Designing a minibinder for an Agrobacterium helix-turn-helix regulator

A tryptophan flanked by two glycines marks one strand of our target, a helix-turn-helix transcriptional regulator from Agrobacterium. Every structure and binding outcome here is computed, and none comes from an experiment.

Target sequence: MIAPPNVLRAARELVGMKQVDAAEAAGISRRSLQRLETGERGWANAAVLLQTYYENQGVVFIRPANGNGWGLIDNARGDDYSSDKTGTADLD

Starting binder, 71 residues: MEKLSEKEKEYVLDYLEQVDPIGEILKKNPDLATFERNPESGAVIIRYKRGGKKRVVILFIDFKKMEEALQ

Here is the predicted structure of the unmutated complex.
């Protein structure tokens, strides 16, 4: 199952990539990425390549279940936290 | 970004527990994470620290269904 446009855009932002960089890394054209992120139909092959790339970077896609929508888990990059915050559990 | 109520956190963590082991861990210690809602996207964003790194979970929750379940 291919993630919808809003989830794919969230995954790209989660890994911190611009559209041009993500398209190049996934092996699709920038135009294809732009179109699939805006919800245009007919780009399923490009969406598969893009989602596969994010999965290879460590993004876990949680498929909809029990009436709930998609989910994402960022295993790709965890920024090392510095001591710039109070209390370690509060990450606002 | 909007903070979640305690009832909303419980709903979200009940769902997360069904789809990933981190849900059970956070249910036992919900103060280890922050919970915010992006009103534009409808996403719930959960941030926590584990293994010296900041981690992020994003859940696209049906807020209409959540509101119905909570009241």
């Amino acid at each position: 199952m291919i993630a919808p446009p809003n989830v794919l855009r969230a995954a790209r932002e989660l890994v911190g990539m611009k559209q041009v960089d993500a398209a190049e890394a996934a092996g699709i054209s920038r135009r294809s990425l732009q179109r699939l992120e805006t919800g245009e139909r007919g780009w399923a092959n490009a969406a598969v390549l893009l989602q596969t790339y994010y999965e290879n970077q460590g993004v876990v896609f949680i498929r909809p279940a029990n009436g709930n929508g998609w989910g994402l888990i960022d295993n790709a990059r965890g920024d090392d936290y510095s001591s710039d915050k109070t209390g370690t559990a509060d990450l606002d | 970004m909007e903070k979640l109520s305690e009832k909303e956190k419980e709903y979200v963590l009940d769902y997360l527990e069904q789809v990933d082991p981190i849900g059970e861990i956070l249910k036992k210690n919900p103060d280890l994470a922050t919970f915010e809602r992006n009103p534009e996207s409808g996403a719930v964003i959960i941030r926590y620290k584990r293994g010296g790194k900041k981690r992020v979970v994003i859940l696209f929750i049906d807020f209409k269904k959540m509101e119905e379940a909570l009241q």

That tryptophan is Trp70. The binder's third strand pairs with the target's backbone from Gly69 to Asp74, while its first helix lies against the target's Ile62, Asn66 and Asn68. Edits always refer to the binder, and the starting sequence is our first running best.

Problem. Is K53R predicted to outperform the running best at binding?

Solution. No, they perform alike, and the edit is dropped. In the third strand, Lys53 touches the target's Gly78 and forms a salt bridge with Asp80. Arginine keeps the charge but only grazes that loop, suggesting the bridge matters little.

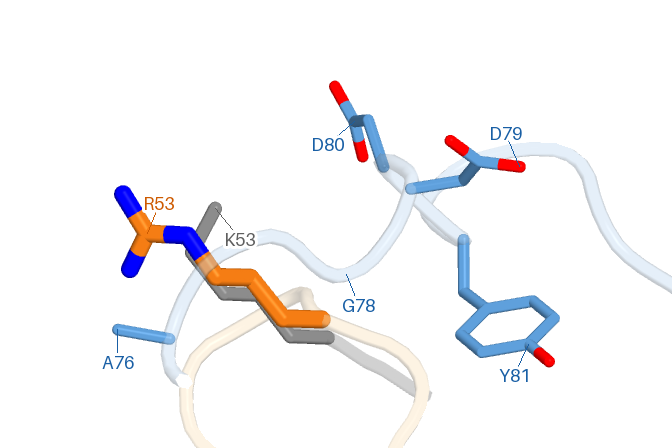
K53R near the target's Gly78 and Asp80, with the old side chain gray, the new one orange and target residues blue. These views use one predicted model apiece and draw its polar contacts as dashes; the text follows the consensus of the predictions, so the two can differ.

Problem. Are K3F and L59R together a predicted improvement?

Solution. No, they are a large step backward, and the complex cannot be modelled reliably. The binder's Lys3 has no stable target contact, while its third-strand Leu59 skims the target's Ile62, Trp70 and Gly71. A charge may suit that nonpolar spot poorly, but neither edit is tested alone.

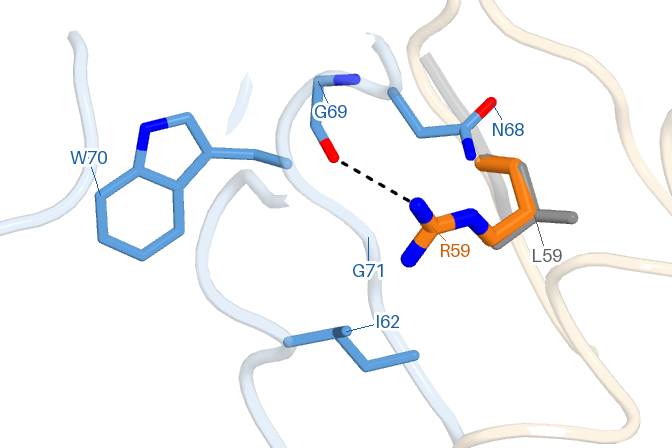
L59R with the target's Ile62, Trp70 and Gly71.

Problem. Should we expect D31E with G52A to bind worse than the running best?

Solution. No, about the same, and neither stays. Binder loop position 31 makes no lasting contact with either acid. Alanine at loop position 52 gives up glycine's faint contact with the target's Asp79 to Tyr81. The binder's Asp62 gains a hydrogen bond to the target's Asn68, while its Lys49 and Lys53 lose contacts.

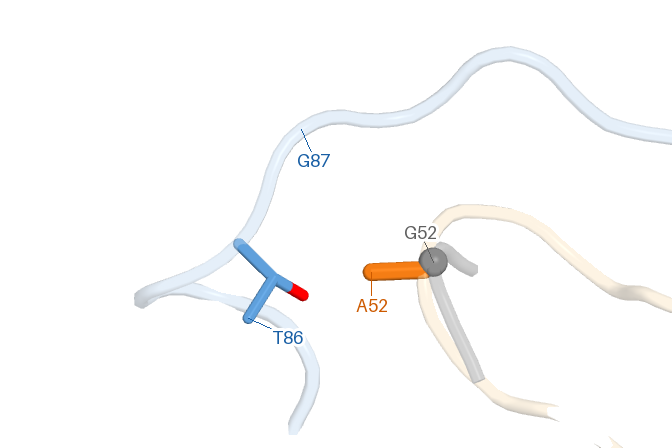
G52A near the target's Thr86 and Gly87, with the old binder overlaid on the new pose.

Problem. What consequence does P30E have for predicted binding?

Solution. Binding becomes stronger, giving a new running best. Neither residue at this loop position touches the target steadily, so the effect is presumably indirect, perhaps from freeing proline's constrained backbone. The binder's Tyr15 gains the target's Ala65 and Asn66, and its Asn29 gains Leu91, although the Lys53 salt bridge and a Lys49 hydrogen bond disappear.

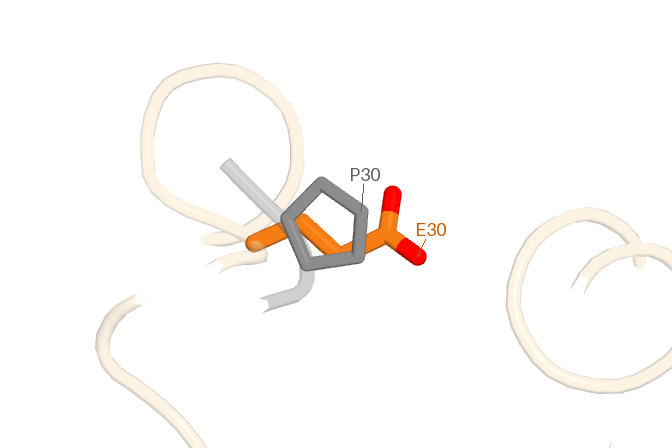
P30E, with no target residue close enough to draw.

Problem. With K53R and K54R, would the modelled binder hold on more firmly?

Solution. No, about as firmly, so both lysines stay. Arg53 hydrogen-bonds to the backbone of the target's Gly78, but Arg54 loses lysine's backbone pairing with Asp79 and its close contact with Tyr81. Gain and loss may cancel.

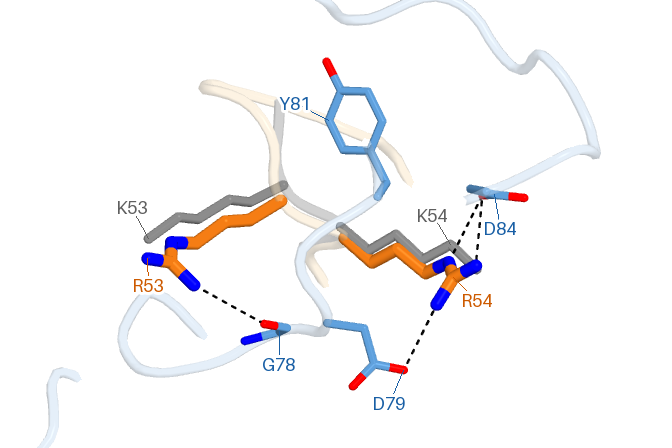
K53R and K54R beside the target's Gly78, Asp79 and Tyr81.

Problem. Is D20M with I61L predicted to outperform the running best?

Solution. No, it underperforms badly. At these two loop positions, Met20 adds the target's Ile62 to aspartate's contact with Ile73, and Leu61 meets Asn68 as isoleucine does. The binder's Tyr15 loses Asn66 and its Phe60 loses packing against Gly69, but these shifts hardly explain so large a drop.

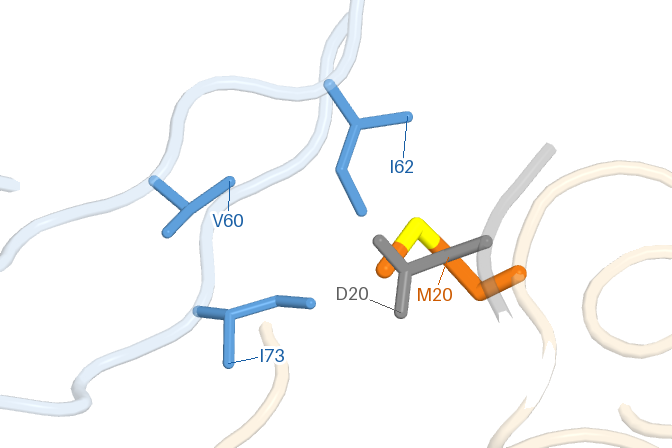
D20M with the target's Val60, Ile62 and Ile73.

Problem. Do I22L and K28R improve predicted binding?

Solution. Yes, and both join the running best. In the second helix, Leu22 settles against the target's Ile73, which isoleucine only brushes. Position 28 has no regular target contact before or after. Better hydrophobic fit is a plausible reason, though the pair shares the credit.

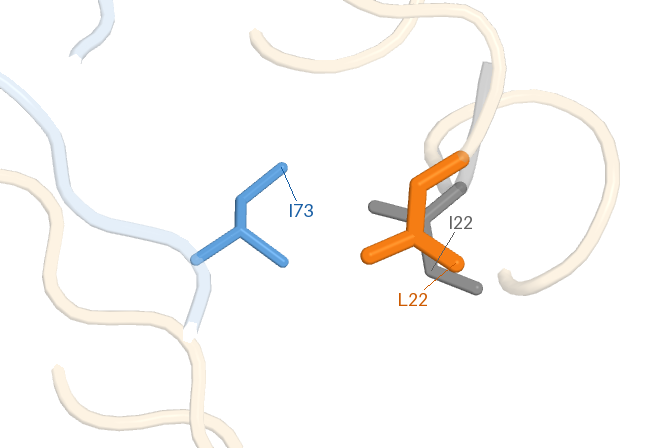
I22L beside the target's Ile73.

Problem. Should V56T be expected to bind worse?

Solution. No, about the same, and valine stays. Threonine keeps both the contact with the target's Leu14 and the backbone pairing with Asp74. Both residues branch at the beta carbon and suit strands, so shape may matter more here than polarity.

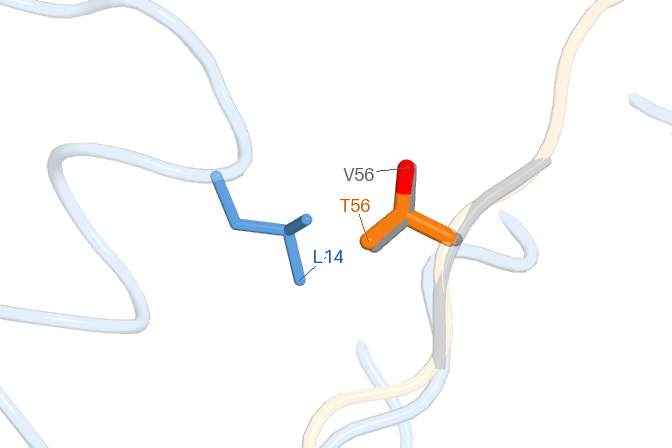
V56T beside the target's Leu14, with the old binder overlaid on the new pose.

Problem. What do D20H and F60W do to predicted binding?

Solution. They strengthen it, and both are carried forward. Like phenylalanine, the binder's Trp60 touches the target's Val7, Gly69 and Trp70 and preserves the strand pairing, but its larger ring also reaches Ala10, Gly71 and Leu72. His20 keeps the target's Ile73 and adds Tyr81, and the binder's Arg55 gains a salt bridge with Asp79. Fuller nonpolar packing probably helps, though we cannot separate the edits.

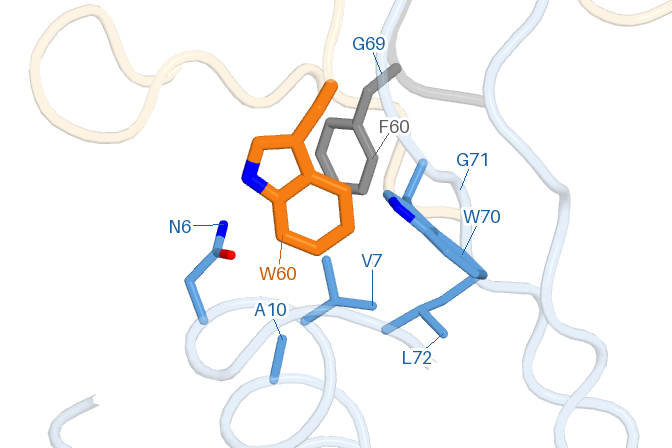
F60W among the target's Val7, Ala10, Trp70 and Leu72.

Problem. Would I25L with L32F give a firmer predicted hold?

Solution. No, a similar one, and neither is kept. In the second helix, Leu25 retains the target's Tyr81 but lets go of Leu91. Loop residue Phe32 touches Leu91 just as leucine does, so the patch seems to tolerate these hydrophobic swaps.

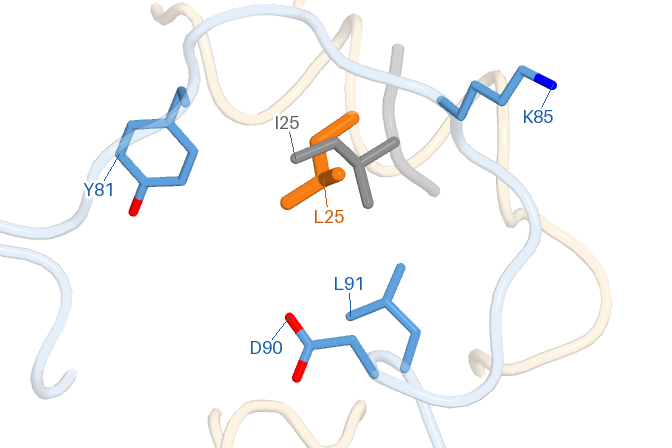
I25L near the target's Tyr81 and Leu91.

Problem. Does R50L outperform the running best in predicted binding?

Solution. No, they perform alike, so arginine remains. In the second strand, Arg50 touches the target's Leu91 and hydrogen-bonds to the backbone of Asp80. Leucine trades that bond for contact with Asp79, Tyr81 and Asp90, apparently an even exchange.

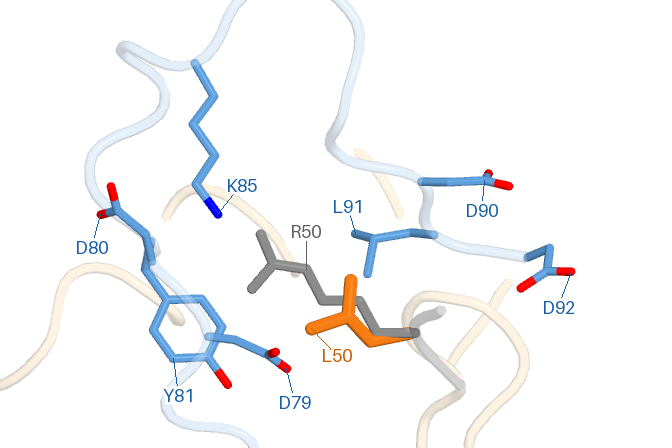
R50L among the target's Asp79, Asp80, Tyr81 and Leu91.

Problem. Is R55I with I61E a predicted improvement?

Solution. No, it is a major setback, with no trustworthy pose. Isoleucine cannot form Arg55's salt bridge with the target's Asp79, and glutamate puts a charge where Ile61 rests against the target's Asn68. Either could be responsible.

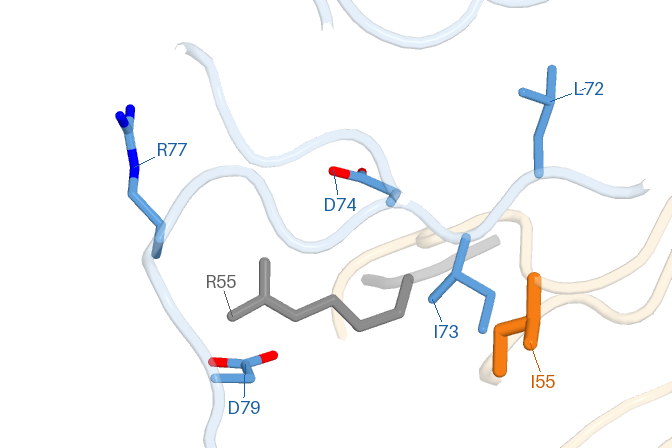
R55I near the target's Asp74 and Asp79, with the variant overlaid on the earlier design's pose.

Problem. Should we expect N29S with L59F to bind worse?

Solution. Yes, worse than the running best. Ser29, in the second helix, keeps asparagine's contact with the target's Leu91. Phe59 lies closer against Ile62 and Gly71 than leucine does, while the binder's Tyr15 loses Asn66. Extra bulk may disturb the neighboring fit, but that is uncertain.

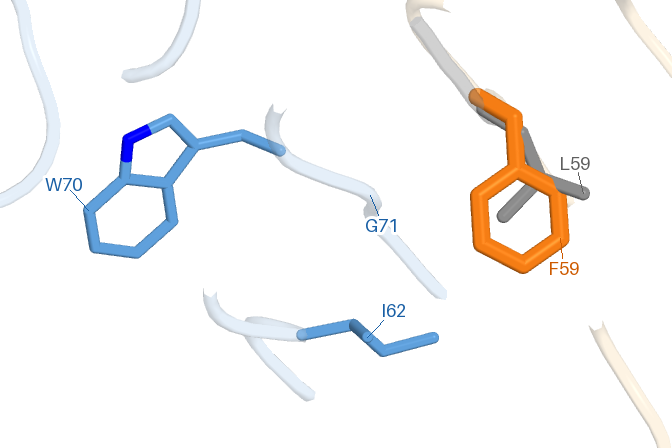
L59F with the target's Ile62, Trp70 and Gly71.

Problem. What consequence do I25Y and V57W have for predicted binding?

Solution. It becomes much weaker. Tyr25 loses isoleucine's contacts with the target's Tyr81 and Leu91, while third-strand Trp57 meets Ile73 as valine does. The binder's Asn29 and Tyr48 also lose Leu91, and its Lys49 unpairs from Asp92. One or both rings may displace the target's tail.

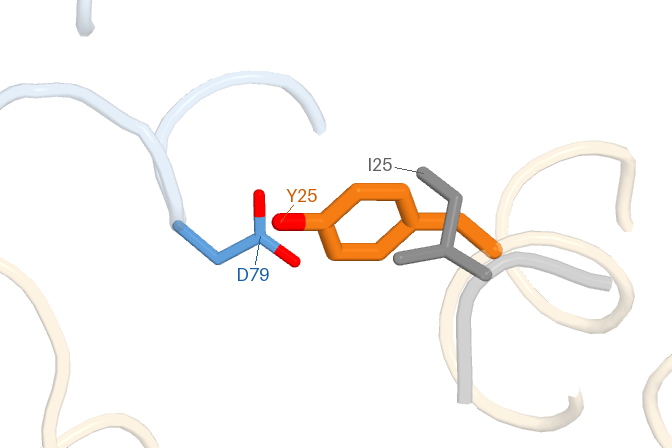
I25Y near the target's Asp79, with the old binder overlaid on the new pose.

Problem. With Y15W, would the modelled binder hold on more firmly?

Solution. No, less firmly. From the first helix, Tyr15 lies along the target's Ala65, Asn66 and Asn68. Tryptophan hydrogen-bonds to the Ala65 backbone but rests only against Asn68, suggesting that tyrosine fits this loop better.

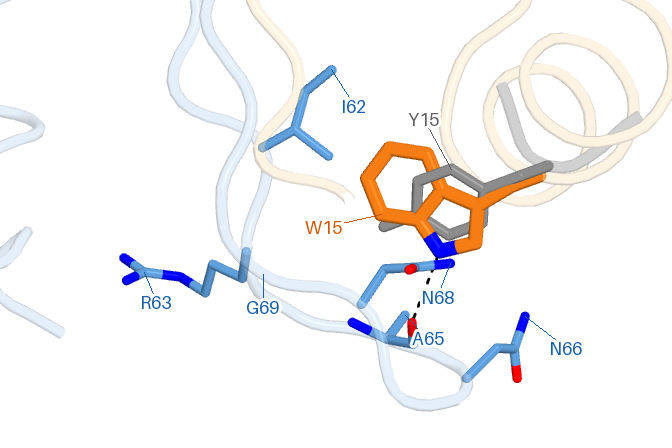
Y15W beside the target's Ala65, Asn66 and Asn68.

Problem. Is I58W with I61Q predicted to outperform the running best?

Solution. No, it falls far short. Third-strand Trp58 keeps isoleucine's packing and pairing with the target's Leu72 and adds Ala10 and Leu14, while Gln61 hydrogen-bonds to Asn68 in place of packing. However, the binder's Tyr15 loses Ala65 and Asn66, and its Gln18 loses a hydrogen bond to Asn66. The local gains may come at the first helix's expense.

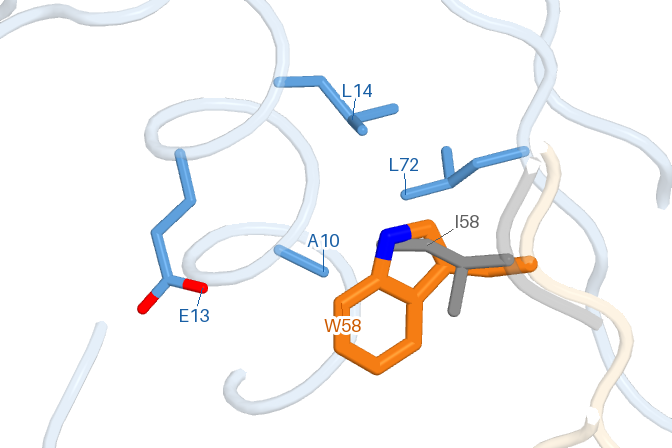
I58W among the target's Ala10, Leu14 and Leu72.

Problem. Are L26F and I58R an improvement in predicted binding?

Solution. No, a step backward. Second-helix Phe26 loses leucine's light touch on the target's Leu91. Arg58 preserves backbone pairing with Leu72 but loses the side-chain packing, and contacts along the target's tail rearrange. A compact hydrophobic residue probably suits position 58 better, though it never changes alone.

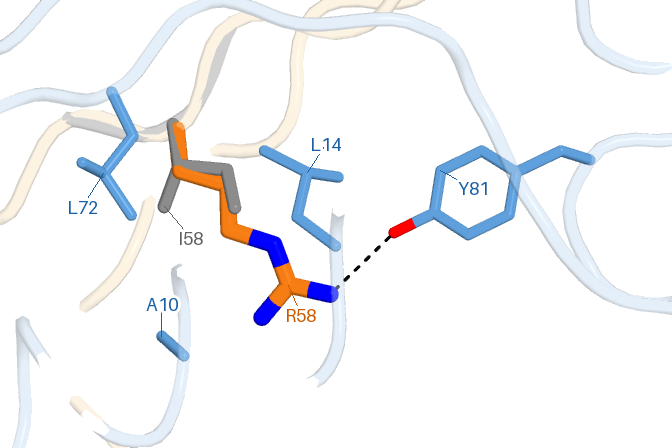
I58R near the target's Leu14 and Leu72, with the old binder overlaid on the new pose.

Problem. Should Y15S with L22I be expected to bind worse?

Solution. Yes, worse. Little Ser15 only grazes the target's Asn68, and Ile22 keeps Tyr81 but loses Ile73. The binder's Lys49 and Gly52 also release Asp92. Lost packing at either edited position could explain the decline.

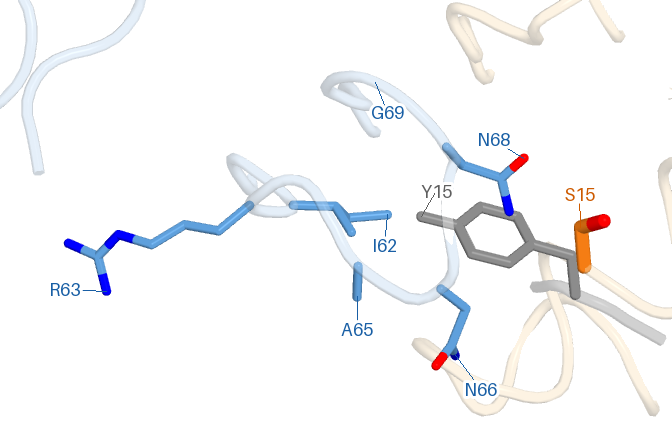
Y15S beside the target's Ala65, Asn66 and Asn68.

The overall best carries D20H, I22L, K28R, P30E and F60W. It is predicted to bind far better than the start, with a confidently modelled interface.

Final binder: MEKLSEKEKEYVLDYLEQVHPLGEILKRNEDLATFERNPESGAVIIRYKRGGKKRVVILWIDFKKMEEALQ

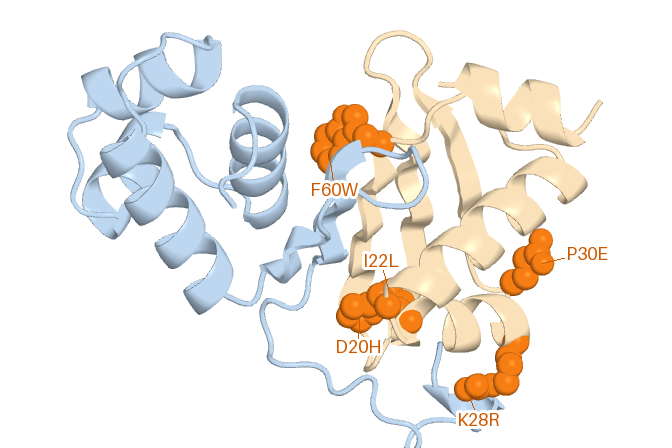
The final complex, with the target pale blue, the binder pale orange and changed side chains as orange spheres.

What, then, does this target want? The predictions favor a binder strand that pairs with the target's backbone through positions 56, 58 and 60. That strand carries a small branched residue at 56, compact hydrophobics at 57 and 58, and tryptophan at 60 reaching the target's Val7, Ala10 and Leu72. Beside it, Tyr15, Gln18 and Ile61 hold the target's Ala65 to Asn68 loop. His20, Leu22 and a medium hydrophobic at 25 cover the target's Ile73, Tyr81 and Leu91, while Arg55 meets its Asp79. Glutamate is favored over proline at 30, even without direct contact.

The predictions discourage tryptophan at 15. More tentatively, since these edits come in pairs, they discourage serine at 15, large rings or arginine at 58 and 59, rings at 25 and 57 together, and replacing Ile61. Added contacts seem to pay only when the surrounding fit survives.